# Editing a nanobody against an archaeal formyl transferase domain protein

The target is the formyl transferase C-terminal domain-containing protein from Candidatus Bathyarchaeota archaeon.

Target sequence: MAALAEAVDLIEQGIALRIPQDEAQATYEPLFTESDAVIDWSLPATKIFDLIRGSNPRPGASTSFRGEQLKIFDSELVVENSSGTHGQVIDINEESFTTAAREEAIRVRRVQHGTSPKITAKEFIQLVGLEKGDHLK

Starting nanobody, numbered sequentially rather than by an antibody scheme: QVQLVESGGGLVQAGGSLRLSCTASGRTSSIKTMAWFRQAPGKEREFLATVVLDSGYTYYMDSVKGRFTISRDKGKNTVYLQMDSLKPEDTAVYYCTARDRKDAAKQYWGQGTQVTVSS

Computed backbone of the complex, before any changes:
């Protein structure tokens, strides 16, 4: 108990003390922050795809699902034009779901829902009962 | 192939309680999760709650959290939805669903049971 609580406290303090100093000094440029990694589903899918790849593993490209944070880590660009509204889940298959962007779509393969560990899209679909027509915002 | 049968729907006054049941049959070992949805007239189908059959882990939408409780009957392939503090806006057809362990796109649906909450 005491040893575990002590370790958690040190990690949290270490995280707090790592704000920009030890990573930013390598390049003299601002750190890439969580606000920089917010997904705008009204953008072309290629822009969203680039953001997801550039945000992996930190901070993780962020969207909202039913009012809770959802980060997307693994994705694929779907090159065919989508017919759904921006952010709409337009397809679900065995291991992934596909979300519409402006003209094309993003297939999602790995996510983090809220503060839980990263999980596969398959696990996420099963847990939250994801359907075609659901929206990411 | 999995078949789902709901029961327990009916008419209840606002503030009352109702318990729905869903029994799965067929290839039930292939099921990872069971869940409840509902659909009110003229509205889109709404996800409510899920239980993971192996672990008993539950997940709820905020709109029903604290009023609805999903549970399972371990070893019987039956899940329940206990609905308390019912409101007229809870009036809907309630559907039991199940998702396949291997293929997330495989979702099985019951025929639904009507719940009507009078004011």
């Amino acid at each position: 108990m005491a040893a575990l609580a002590e370790a958690v406290d040190l990690i949290e303090q270490g995280i707090a003390l790592r704000i920009p100093q030890d990573e930013a000094q390598a390049t003299y440029e601002p750190l890439f922050t969580e606000s920089d990694a917010v997904i705008d589903w009204s953008l072309p899918a290629t822009k969203i795809f680039d953001l997801i790849r550039g945000s992996n593993p930190r901070p993780g490209a962020s969207t909202s699902f039913r009012g809770e944070q959802l980060k997307i880590f693994d994705s694929e660009l779907v090159v065919e034009n989508s017919s759904g509204t921006h952010g709409q889940v337009i397809d679900i298959n065995e291991e992934s779901f596909t979300t519409a962007a402006r003209e094309e779509a993003i297939r999602v393969r790995r996510v983090q829902h809220g503060t839980s560990p990263k999980i596969t899209a398959k696990e996420f679909i099963q847990l939250v009962g994801l359907e075609k027509g659901d929206h990411l915002k | 192939q999995v078949q789902l049968v709901e029961s327990g729907g009916g008419l209840v006054q606002a503030g009352g309680s109702l318990r729905l049941s869903c029994t799965a049959s067929g290839r039930t070992s292939s099921i990872k999760t069971m869940a409840w949805f509902r659909q009110a007239p003229g509205k889109e189908r709404e996800f409510l709650a899920t239980v993971v059959l192996d672990s008993g882990y539950t997940y709820y939408m905020d709109s029903v959290k604290g009023r609805f409780t999903i549970s399972r009957d371990k070893g019987k392939n039956t899940v329940y939805l206990q609905m308390d503090s019912l409101k007229p806006e809870d009036t809907a057809v309630y559907y039991c669903t199940a998702r396949d362990r291997k293929d997330a796109a495989k979702q099985y649906w019951g025929q639904g049971t009507q719940v009507t909450v009078s004011s």

Every structure here, and every gain, loss or lack of change in binding, is computed rather than measured.

## The base of CDR3

Binder R99 rests against target I125 and Q126 and hydrogen-bonds to the backbone of target L130. What does R99→N do?

Result: Predicted binding is much weaker. The model cannot place the variant reliably. Asparagine is probably too short to reach that backbone as arginine does.

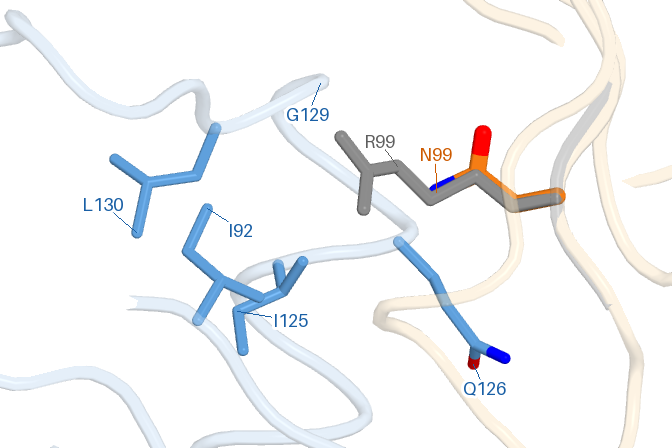
R99→N overlaid on the earlier pose near target I125, Q126 and L130, with the old side chain gray, the new one orange and target residues blue. In every panel, a dashed line is a polar contact in that particular model; the description keeps to bonds found in a majority of the models.

How does R99→S fare against the same target residues?

Result: It is predicted to diminish binding sharply. No dependable pose emerges, again suggesting that a small polar group cannot replace a long, charged side chain.

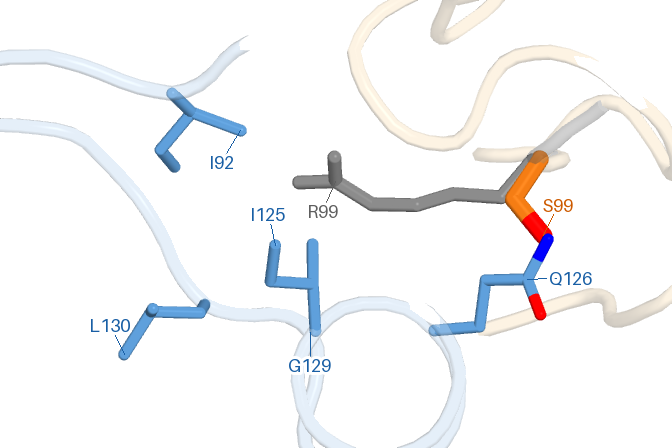
R99→S overlaid on the earlier pose near target I125, Q126 and L130.

## Around the target helix

T33 in CDR1 touches target Q126, which also hydrogen-bonds to the backbone of binder D100. What follows from T33→S with D100→S?

Result: The pair is expected to hurt. The binder's placement becomes uncertain. Losing threonine's methyl group or loosening CDR3 could be responsible.

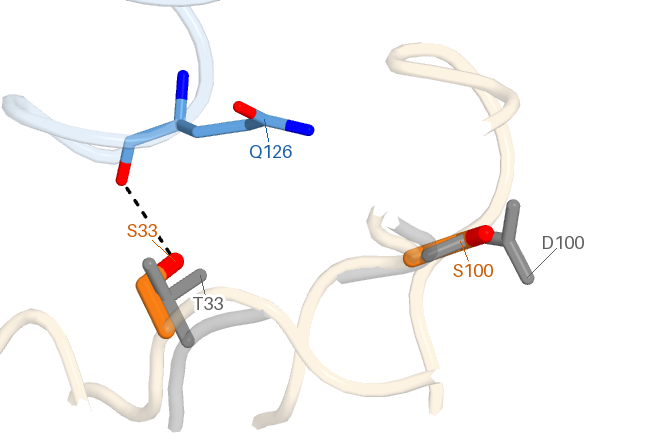
T33→S and D100→S beside target Q126.

T50 in CDR2 contacts target L127 and hydrogen-bonds to its backbone. What happens with T50→V?

Result: The variant is far less likely to bind, by the model, and has no reliable pose. Valine matches threonine's size but lacks its hydroxyl, so the hydrogen bond probably matters.

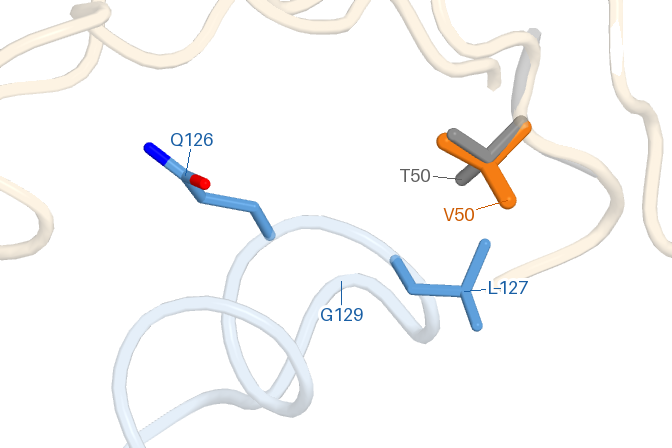
T50→V overlaid on the earlier pose near target Q126, L127 and G129.

Also in CDR2, Y57 lies against target L127, and Y59 against target H113 and V128. What do Y57→F and Y59→P do together?

Result: They are predicted to weaken binding greatly. The model settles on no clear arrangement. Proline removes an aromatic ring and may distort the strand, though the hydroxyl lost from position 57 could also count.

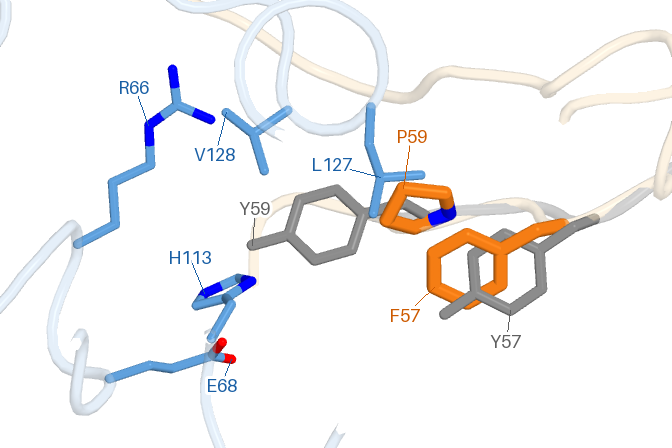
Y57→F and Y59→P overlaid on the earlier pose near target H113, L127 and V128.

## CDR3 between the target helix and loop

Binder A104 touches target K122 and I125 and shares a backbone-to-backbone hydrogen bond with target E94. What does A104→P do?

Result: It is predicted to boost binding, and this variant becomes the parent sequence, the base for further edits. P104 touches all three residues without that bond. Binder Y59 gains a hydrogen bond to target E68, while binder A105 leaves target N93. Proline's added nonpolar bulk or rigidity may outweigh the losses.

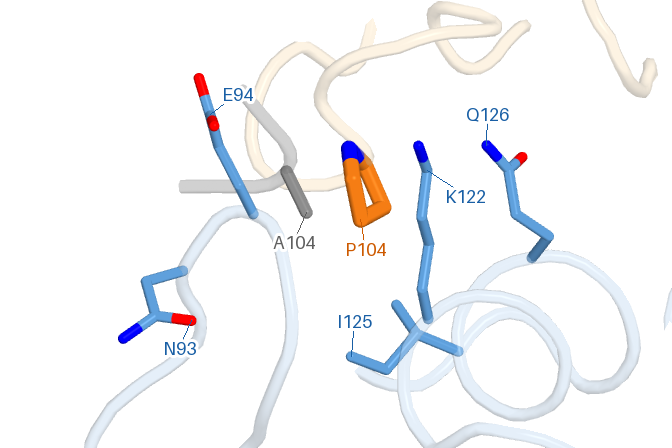
A104→P among target E94, K122 and I125.

Binder D100 bonds through its backbone to target Q126, and binder P104 meets target E94, K122 and I125. How do D100→P and P104→V fare?

Result: Predicted binding is stronger, and both edits enter the parent sequence. P100 keeps its backbone bond. V104 regains the bond to target E94 and adds contact with Q126, while binder Y59 loses its bond to target E68. Valine offers both bulk and a backbone NH, a plausible advantage, although P100 may contribute.

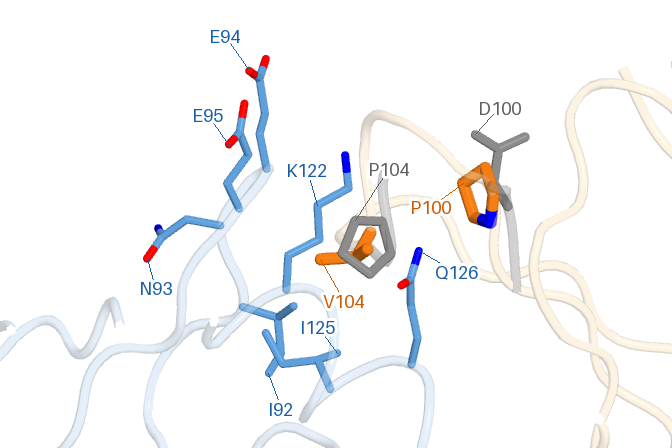
D100→P and P104→V near target E94, K122, I125 and Q126.

The backbones of binder P100 and R101 hydrogen-bond to target Q126 and K122, respectively. What comes of P100→D with R101→E?

Result: The pair is expected to help, and both edits are carried forward. The backbone bonds persist, and binder R99 gains a salt bridge to target E131. A more acidic loop may suit the positive target K122, but neither edit is tested alone.

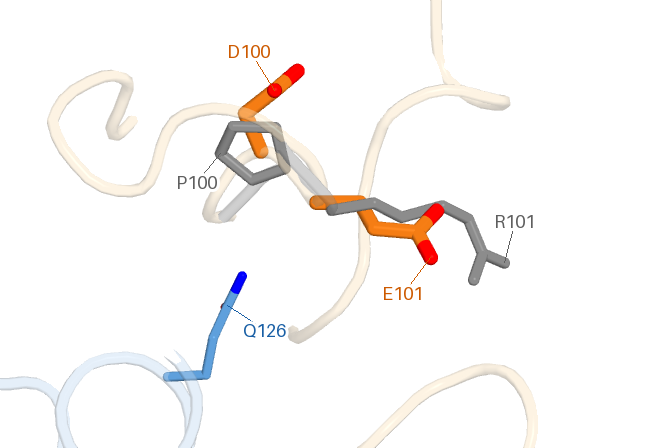
P100→D and R101→E near target Q126.

## Across the binding loops

Binder Y59 now contacts target H113, L127 and V128, while binder R99 engages target I125, Q126, L130 and E131. What is the effect of Y59→W with R99→K?

Result: Predicted binding is weaker. W59 retains only target H113. K99 touches target Q126 and G129 and keeps the L130 bond, but loses I125 and the salt bridge. Neighboring contacts also rearrange. Preserving aromatic character and charge seems insufficient without the matching shapes.

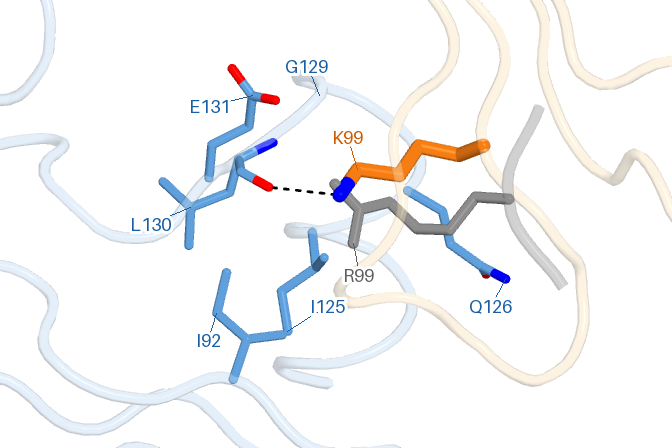
R99→K near target I125, Q126, L130 and E131.

Binder T33 now hydrogen-bonds to target Q126, and binder V104 meets target E94, K122, I125 and Q126. What do T33→P and V104→P do?

Result: By the model, binding is far less likely. The nanobody adopts another pose, with P33 against target R53 and P104 grazing target D74. Proline was tolerated at 104 earlier, so suspicion falls on T33→P, though the surrounding sequence has changed.

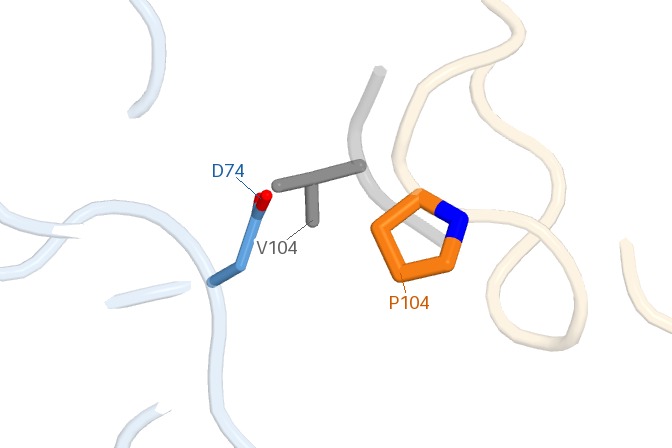
V104→P near target D74, with the old binder overlaid on the new pose.

## The middle of CDR3

Binder E101 bonds through its backbone to target K122, while binder V104 sits between target E94 and the helix. What about E101→G with V104→A?

Result: Predicted binding is about the same, and the parent sequence stays. A104 loses contact with target Q126, and binder K102 loses its bond to target K122. New backbone bonds, from binder G101 to target Q126 and binder A105 to target N93, may compensate.

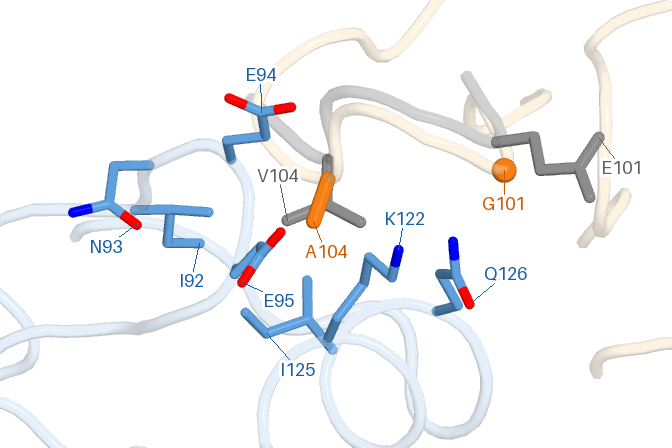
E101→G and V104→A near target N93, E94, K122 and Q126.

What does E101→D do alone, shortening the binder residue whose backbone meets target K122?

Result: Expected binding is essentially unchanged, and the edit is not kept. The bond survives, though binder A105 loses touch with target N93. Side-chain length probably matters little because the backbone makes the contact.

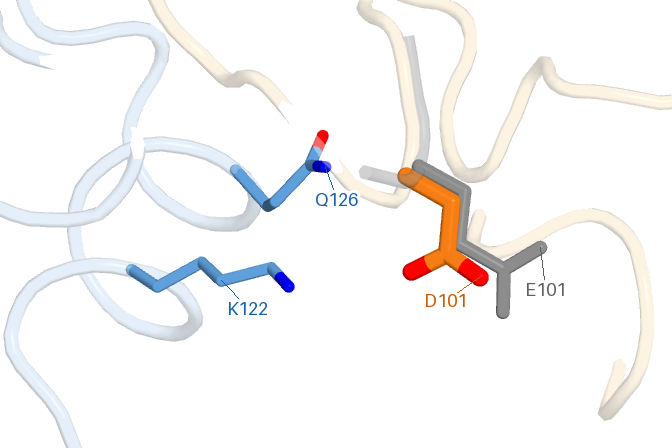
E101→D beside target K122 and Q126.

Binder D103 leans on target E94, whose backbone bonds to binder V104. How do D103→S and V104→I fare?

Result: They are predicted to diminish binding greatly. S103 only brushes target E94, and I104 adds contact with target N93 but lacks the backbone bond. Binder T33 and K102 lose hydrogen bonds, and R99 its salt bridge. Isoleucine may crowd the site, or aspartate may be needed to shape the loop.

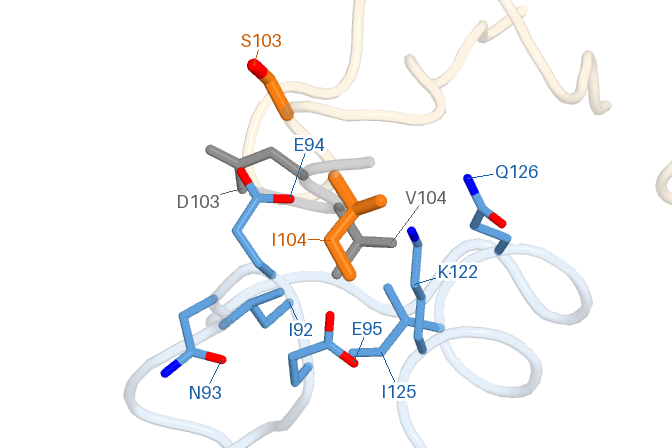
D103→S and V104→I near target N93, E94, K122 and I125.

What happens when D103→K reverses the binder's charge next to target E94?

Result: The edit is expected to hurt badly, despite the opposite charges. K103 finds no lasting partner and the pose shifts, breaking the salt bridge of binder R99 and some framework contacts of F37 and F47. D103 may support the loop's conformation, but its contacts alone do not explain this.

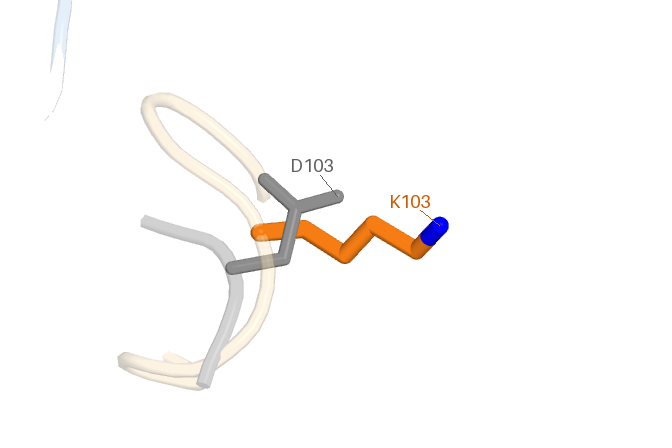
D103→K, with the old binder overlaid on the new pose.

## The end of the target helix

Binder R99 reaches past target I125 and Q126 to L130 and E131, and the backbone of binder D100 bonds to Q126. What follows from R99→S with D100→L?

Result: Predicted binding is far weaker, with no trustworthy pose. The earlier outcome of R99→S alone suggests it could account for this, leaving leucine's effect unknown.

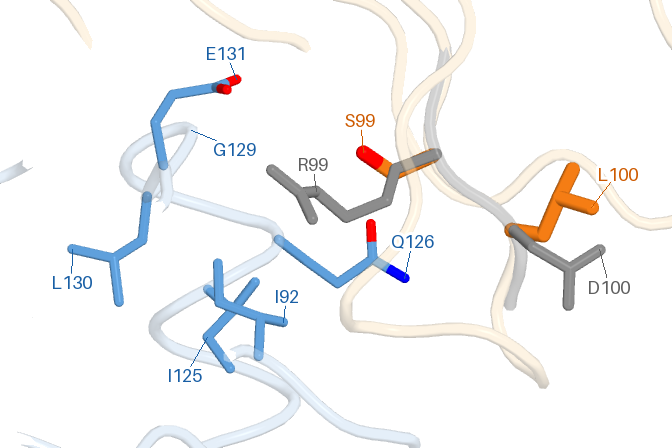
R99→S and D100→L overlaid on the earlier pose near target Q126, L130 and E131.

At those same contacts, what do R99→Y and D100→E do?

Result: This pair is predicted to weaken binding severely. The model cannot position the binder with confidence. Tyrosine is large but lacks arginine's charge and flexibility, a likely cause, although E100 may share the blame.

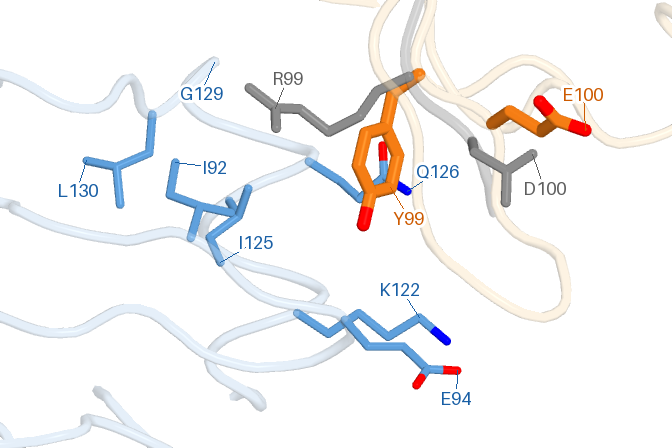
R99→Y and D100→E overlaid on the earlier pose near target I125, Q126 and L130.

Binder Y59 covers target H113, L127 and V128, and binder V104 meets target E94, K122, I125 and Q126. What comes of Y59→I with V104→A?

Result: The model makes this variant much less likely to bind. I59 retains only target L127, A104 loses target Q126, and binder R99 loses its salt bridge. Alanine at 104 was tolerated alongside G101, so the missing aromatic ring is the likelier cause.

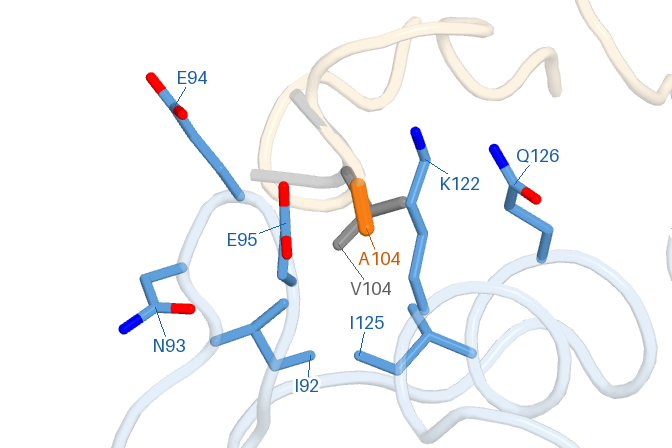
V104→A near target E94, K122, I125 and Q126.

## What this target wants from a binder

The best design overall carries R101→E and A104→V, and its predicted binding is far stronger than that of the starting nanobody.

Final sequence: QVQLVESGGGLVQAGGSLRLSCTASGRTSSIKTMAWFRQAPGKEREFLATVVLDSGYTYYMDSVKGRFTISRDKGKNTVYLQMDSLKPEDTAVYYCTARDEKDVAKQYWGQGTQVTVSS

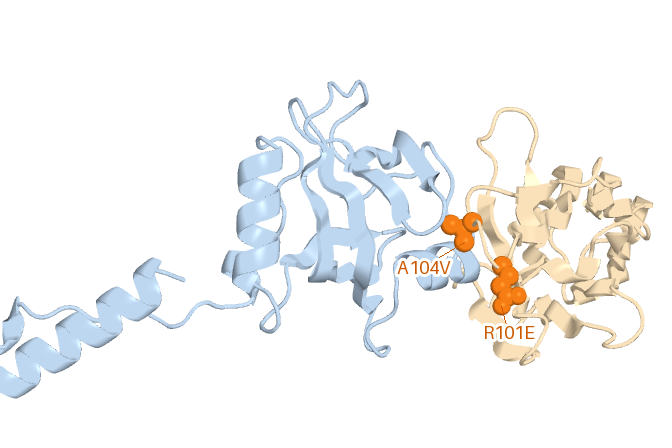
The final complex, with the target pale blue, the binder pale orange and the changed side chains, E101 and V104, as orange spheres.

The predictions favor a binder that surrounds the target helix from K122 to V128. They point to arginine at binder position 99, reaching target L130 and E131, and threonine at 50, bonding to the backbone of target L127. Paired edits suggest, less firmly, keeping T33 and Y59. Framework residues F37, R45 and F47 also meet the target but are untested.

Within CDR3, the predictions favor a modest nonpolar side chain such as valine at 104 and aspartate at 103. Positions 100 and 101 bond through their backbones and suit acidic residues, with some latitude at 101.

Edits to avoid, by the model, are replacing R99, removing the hydroxyl at 50 and putting lysine at 103. Proline at 33 or 59 and isoleucine at 104 are also suspect, although each appears only alongside another edit.